# Reshaping an antibody against SWC7

The target is SWR1-complex protein 7 (SWC7) from the yeast Kluyveromyces lactis. The site is mostly helical, bringing together a helix near the N-terminus, the loop after it, and helical segments from later in the chain.

Target sequence: MSTQNDSIALLLLQITLYHQQELAHADSSLSLDELLVEPIVDNTVVEKFTSHSMVQIYAPELAPLNIRSIKGLISDLFTNTNIQEPKNLITLANHYYSERLNYLQEEKIPELIQQMKDEYRKLAE

Starting antibody Fv: VH: EVQLVESGGGLVQPGGSLRLSCAASGFTFSSYNMNWVRQAPGKGLEWVSYISSDSDWIYYADSVKGRFTISRDNAKNSLSLQMNSLRDEDTAVYYCARESTSVTGWLHEYYGMDVWGQGTTVTVSS VL: DIQMTQSPSSVSASVGDRVTITCRASQGIRSWLAWYQQKPGKAPKFLIYKASSLQSGVPSRFSGSGSGTDFTLTISSLQPEDFATYYCQQAYRYPYTFGGGTKVEIK

Antibody residues are marked VH or VL and numbered sequentially along each chain. All structures and effects described here come from computation, not from laboratory measurement. Each mutant is compared with the parent sequence, the best design up to that point.

## 1. VH W57Y + VL Y94W

This pair is predicted to be neutral, so the parent sequence stays. VH Tyr57 trades contact with target Leu23 for Tyr18 and gains a hydrogen bond to His19. VL Trp94 still rests against target His25 and Ala26, but loses the hydrogen bonds to Glu22 and the His25 backbone. The gains and losses may cancel.

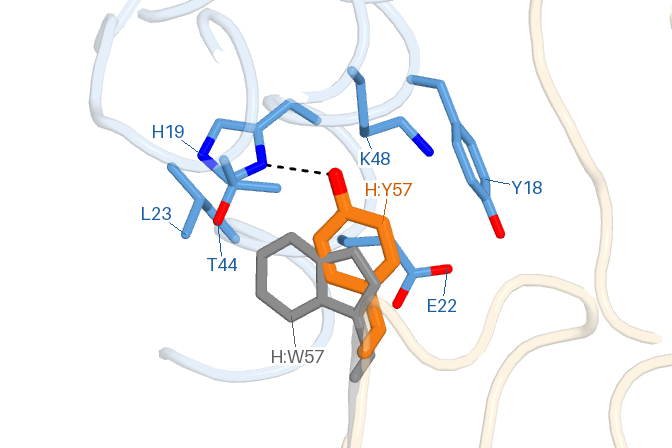
VH W57Y near target Tyr18, His19, Glu22 and Leu23, with the old side chain gray, the new one orange and target residues blue. Throughout, dashed lines are the polar contacts of just the one model drawn; some don't hold up in repeat predictions, and the text doesn't count them.

## 2. VH N33I + VH D54W + VL Y92H

These substitutions are predicted to be deleterious and are dropped. VH Trp54 lies against target Glu47 and Lys48 but cannot form aspartate's salt bridge to that lysine. VH Ile33 and VL His92 keep their predecessors' contacts, while nearby hydrogen bonds to target His25 rearrange. The lost charge pair is one possible cause.

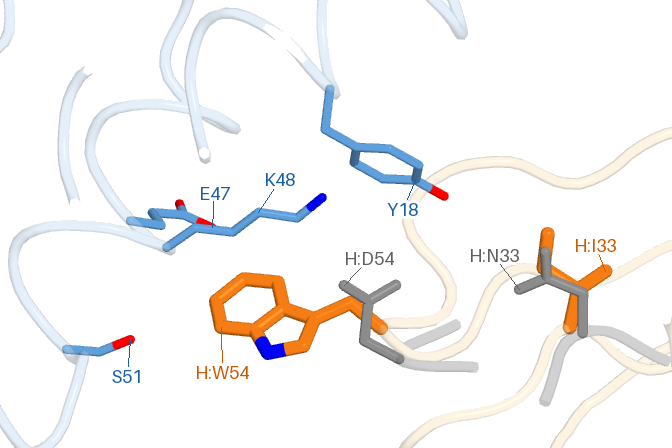
VH D54W + VH N33I with target Tyr18, Glu47 and Lys48.

## 3. VH W106Q + VL R93L + VL Y94H

The trio is predicted to be very harmful and is discarded. In the parent sequence, VH Trp106 spans target Leu10, Gln14, Ala93 and Tyr97 and hydrogen-bonds to Asn94, while VL Arg93 and Tyr94 hold the region around target His25. The mutant cannot be placed reliably on SWC7, so which substitution costs most is unclear.

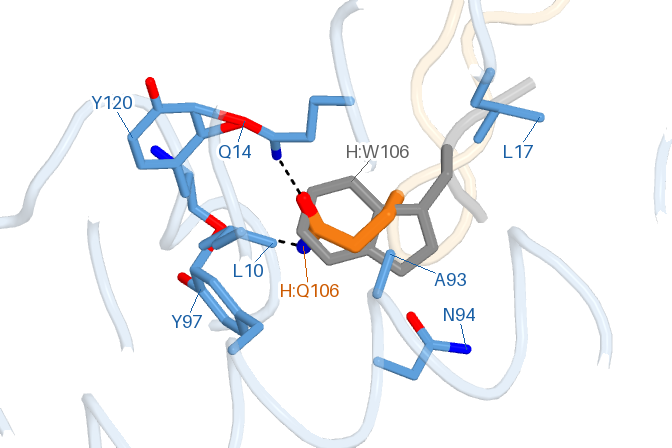
VH W106Q with target Leu10, Gln14, Ala93, Asn94 and Tyr97.

## 4. VH W57Y + VH H108Q + VL Y92N

Predicted to be beneficial, this mutant becomes the parent sequence. VH Tyr57 gives up target Leu23, reaches Tyr18 and Thr44, and again hydrogen-bonds to His19. VH Gln108 loses histidine's packing with target Tyr18, though it and VL Asn92 preserve backbone hydrogen bonds to target Gln21 and His25, respectively. The new tyrosine may pay off now that VL Tyr94 is intact, but its effect is not isolated.

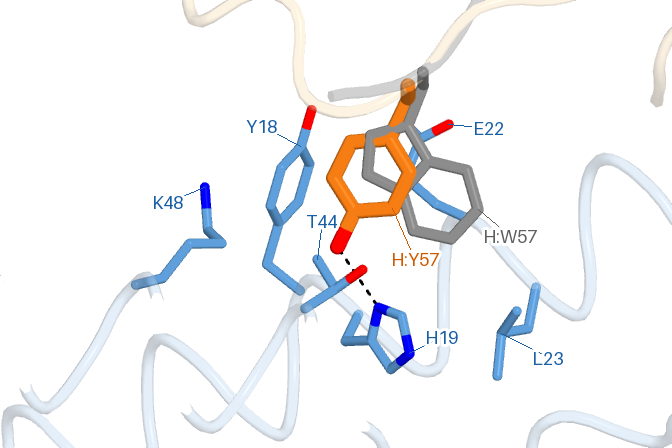
VH W57Y with target Tyr18, His19, Glu22 and Thr44.

## 5. VL Y96D

On its own, this substitution is predicted to be strongly deleterious, and it is rejected. VL Tyr96 both leans on target His25 and hydrogen-bonds to it, whereas the mutant has no dependable modelled arrangement. A short, charged aspartate probably cannot supply the ring's reach and surface.

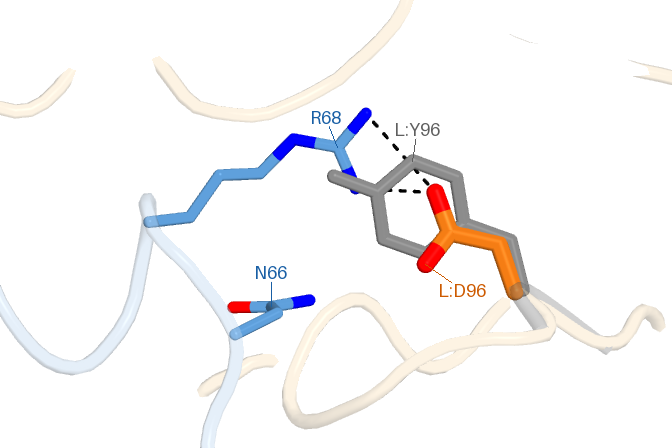
VL Y96D, with the old binder overlaid on the new pose and target Asn66 and Arg68 drawn.

## 6. VH Y110W

Tryptophan here is predicted to be slightly helpful and is carried forward. VH Tyr110 hydrogen-bonds to target Glu22 and touches His25; its replacement gives up that bond but covers Gln21, Glu22 and His25. VH Tyr50 picks up a hydrogen bond to target Glu22, which may help the broader ring come out ahead.

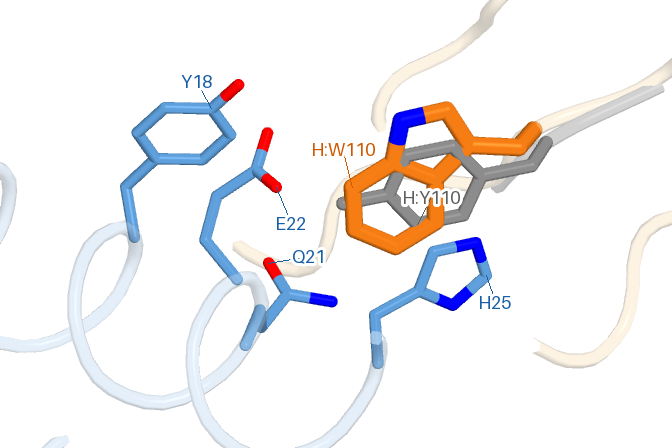
VH Y110W with target Gln21, Glu22 and His25.

## 7. VH N33K + VH D54Y + VH G105F + VH L107P + VL R93N

This set is predicted to be severely harmful and is not kept. It replaces VH Asp54, which pairs with target Lys48; VH Leu107, which sits against target Gln21 and Ile90; and VL Arg93, which bonds to the target Ala24 backbone. Losing glycine and adding proline could also distort CDR-H3, but no trustworthy complex emerges to show it.

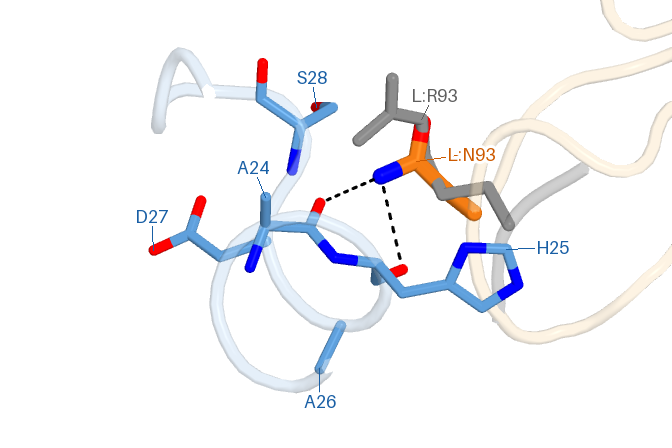
VL R93N with target Ala24, His25 and Ser28.

## 8. VH S52N

The swap is predicted to be harmless but offers no gain, leaving the parent sequence unchanged. VH Ser52 only grazes target Tyr18, and asparagine merely brushes Tyr18 and Glu22. New contacts from VL Trp32 and Ala91 to target His25 bring no evident advantage.

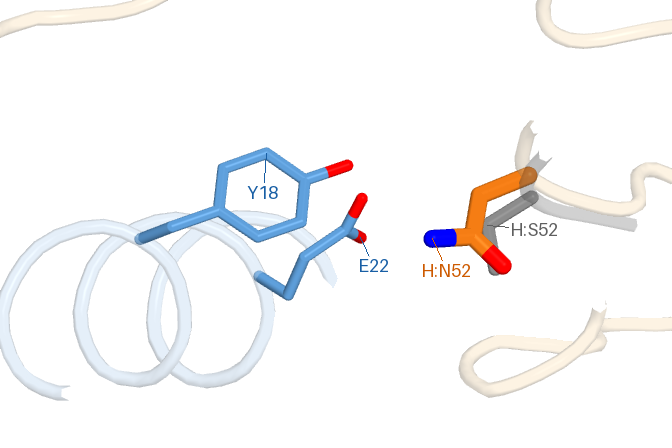
VH S52N with target Tyr18 and Glu22.

## 9. VH S31D + VH S52N + VH E99D + VL A91S + VL N92H

Together these are predicted to be slightly beneficial, and all enter the parent sequence. VL Ser91 turns a marginal contact with target His25 into a backbone hydrogen bond, and VL His92 retains its own. The substituted VH residues make little or no contact. Elsewhere, VH Trp106 gains contacts with target Leu17 and Gln21, while some to Glu22 and His25 disappear. No single substitution can take the credit.

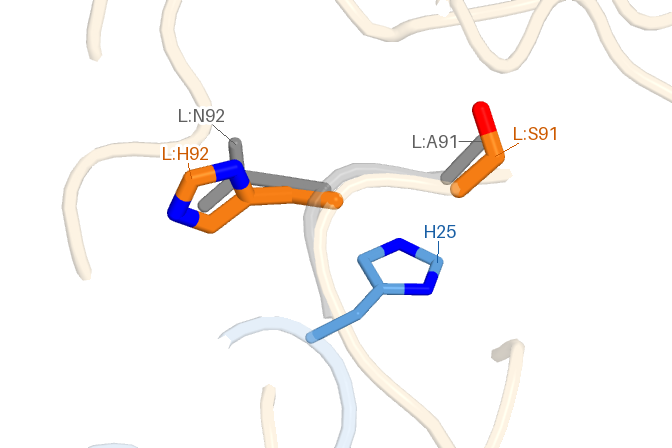
VL N92H + VL A91S with target His25.

## 10. VH Q108I + VL Y96S

The combination is predicted to be harmful and is set aside. VH Ile108 keeps the backbone hydrogen bond to target Gln21 but no longer packs against it. VL Ser96 loses tyrosine's contact with target His25, and VH Trp110 and VL Tyr94 also shed contacts there. As with mutant 5, this suggests that the VL Tyr96 ring supports the surrounding cluster.

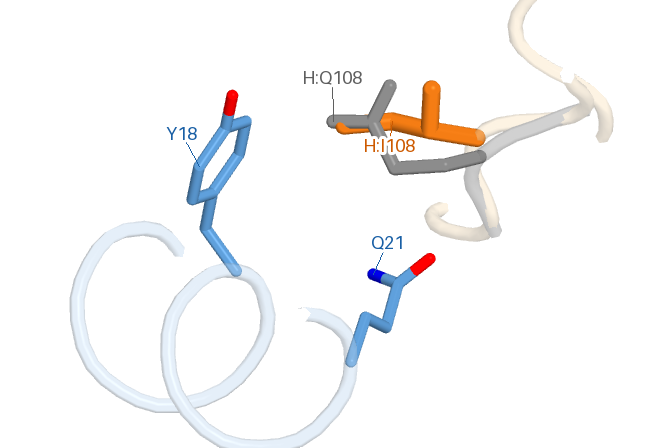
VH Q108I with target Tyr18 and Gln21.

## 11. VH Y57I + VL H92S + VL Y94N

This mutant is predicted to be highly deleterious, so the parent sequence stands. VH Ile57 touches only target Leu23, abandoning Tyr18, His19, Glu22 and Thr44. VL Asn94 loses the hydrogen bond to target Glu22 and the packing against His25, while VL Ser92 maintains its backbone bond. Removing both aromatic rings is the likely problem.

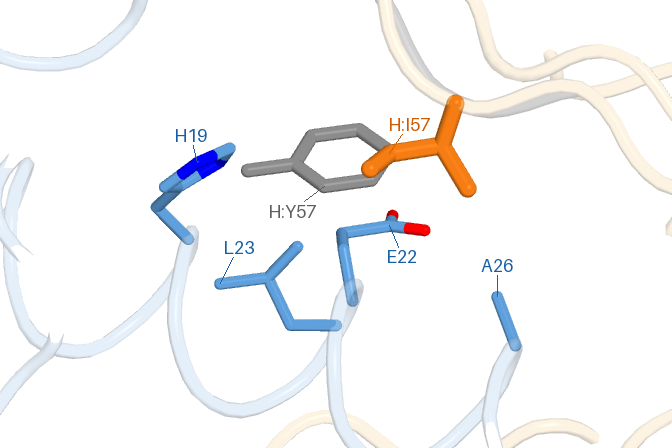
VH Y57I, with the old binder overlaid on the new pose and target His19, Glu22, Leu23 and Ala26 drawn.

## 12. VH D31S + VH S53T + VH S102K

These changes are predicted to be mildly helpful and are adopted, restoring the original VH Ser31. None of the positions touches SWC7 consistently, before or after. VL Tyr96 regains a hydrogen bond to target His25 lost in mutant 9, but direct contacts do not explain the improvement.

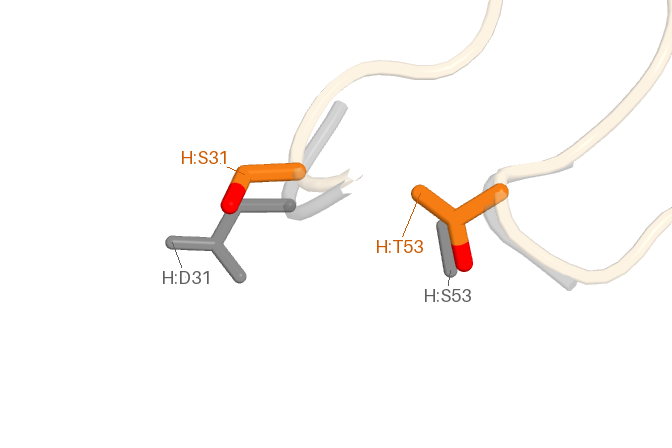
VH D31S + VH S53T, with no target residue close enough to draw.

## 13. VH Y50N

Asparagine at this position is predicted to be neutral and is not retained. VH Tyr50 only skims target Tyr18 and Glu22, and its replacement makes no lasting contact. The salt bridge from VH Asp54 to target Lys48 and the hydrogen bond from VL Tyr94 to target Glu22 also vanish, as VH Gln108 and Trp110 gain contacts. Neither lost interaction therefore seems indispensable.

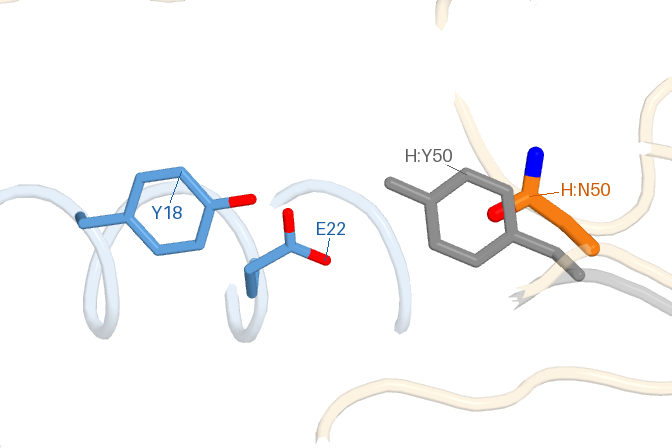
VH Y50N with target Tyr18 and Glu22.

## 14. VL Y94T

This substitution is predicted to be deleterious and is left out. VL Thr94 preserves the backbone hydrogen bond with target His25, but loses the packing against His25 and Ala26 and the bond to Glu22. Since mutants 1 and 13 tolerate losing that Glu22 bond, the ring's packing probably matters more.

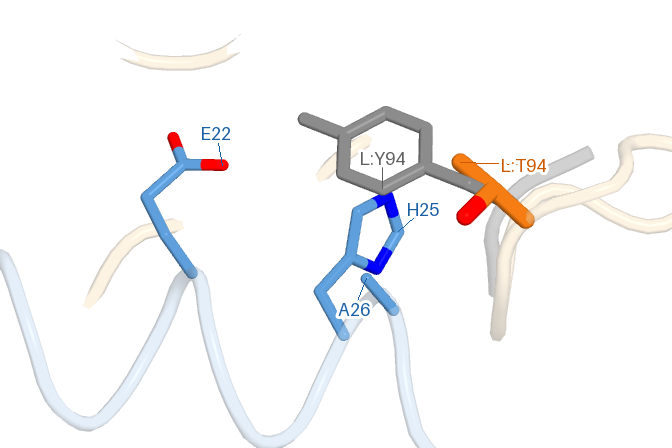
VL Y94T with target Glu22, His25 and Ala26.

## The resulting design

Mutant 12 is the best overall, predicted to be far better than the start and modelled with a confident interface. It carries VH S52N + S53T + W57Y + E99D + S102K + H108Q + Y110W and VL A91S + Y92H.

Final sequence: VH: EVQLVESGGGLVQPGGSLRLSCAASGFTFSSYNMNWVRQAPGKGLEWVSYINTDSDYIYYADSVKGRFTISRDNAKNSLSLQMNSLRDEDTAVYYCARDSTKVTGWLQEWYGMDVWGQGTTVTVSS VL: DIQMTQSPSSVSASVGDRVTITCRASQGIRSWLAWYQQKPGKAPKFLIYKASSLQSGVPSRFSGSGSGTDFTLTISSLQPEDFATYYCQQSHRYPYTFGGGTKVEIK

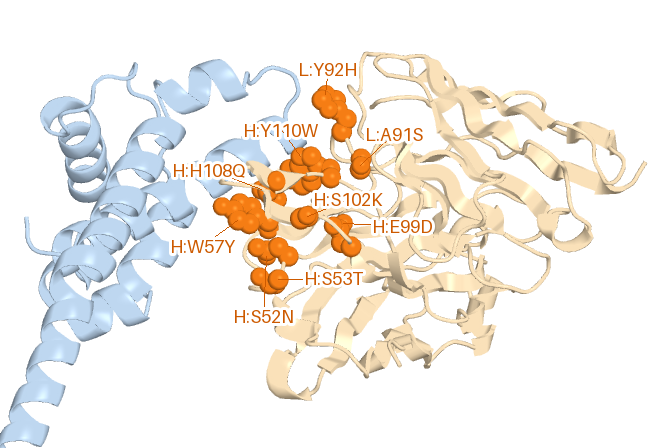
The final complex, with SWC7 pale blue, the antibody pale orange and side chains that differ from the start as orange spheres.

## What SWC7 wants from a binder

The predictions favor aromatic rings around target His25: tyrosines at VL 94 and 96 and, by a small margin, tryptophan at VH 110. They also favor designs with VH Tyr57, whose ring and hydroxyl suit the partly polar patch of target Tyr18, His19 and Glu22.

VH Trp106 and Leu107 provide hydrophobic bulk across the target's helices, VH Asp54 and Asp56 complement target Lys48, and VL Arg93 holds target Ala24 and Ser28. These look worth keeping, although none is tested alone. VL 92 and VH 108 keep their backbone hydrogen bonds with every side chain modelled there, making them reasonable places to explore.

Above all, the predictions argue against small polar replacements for VL Tyr94 or Tyr96, and against changing several of the main contact side chains at once.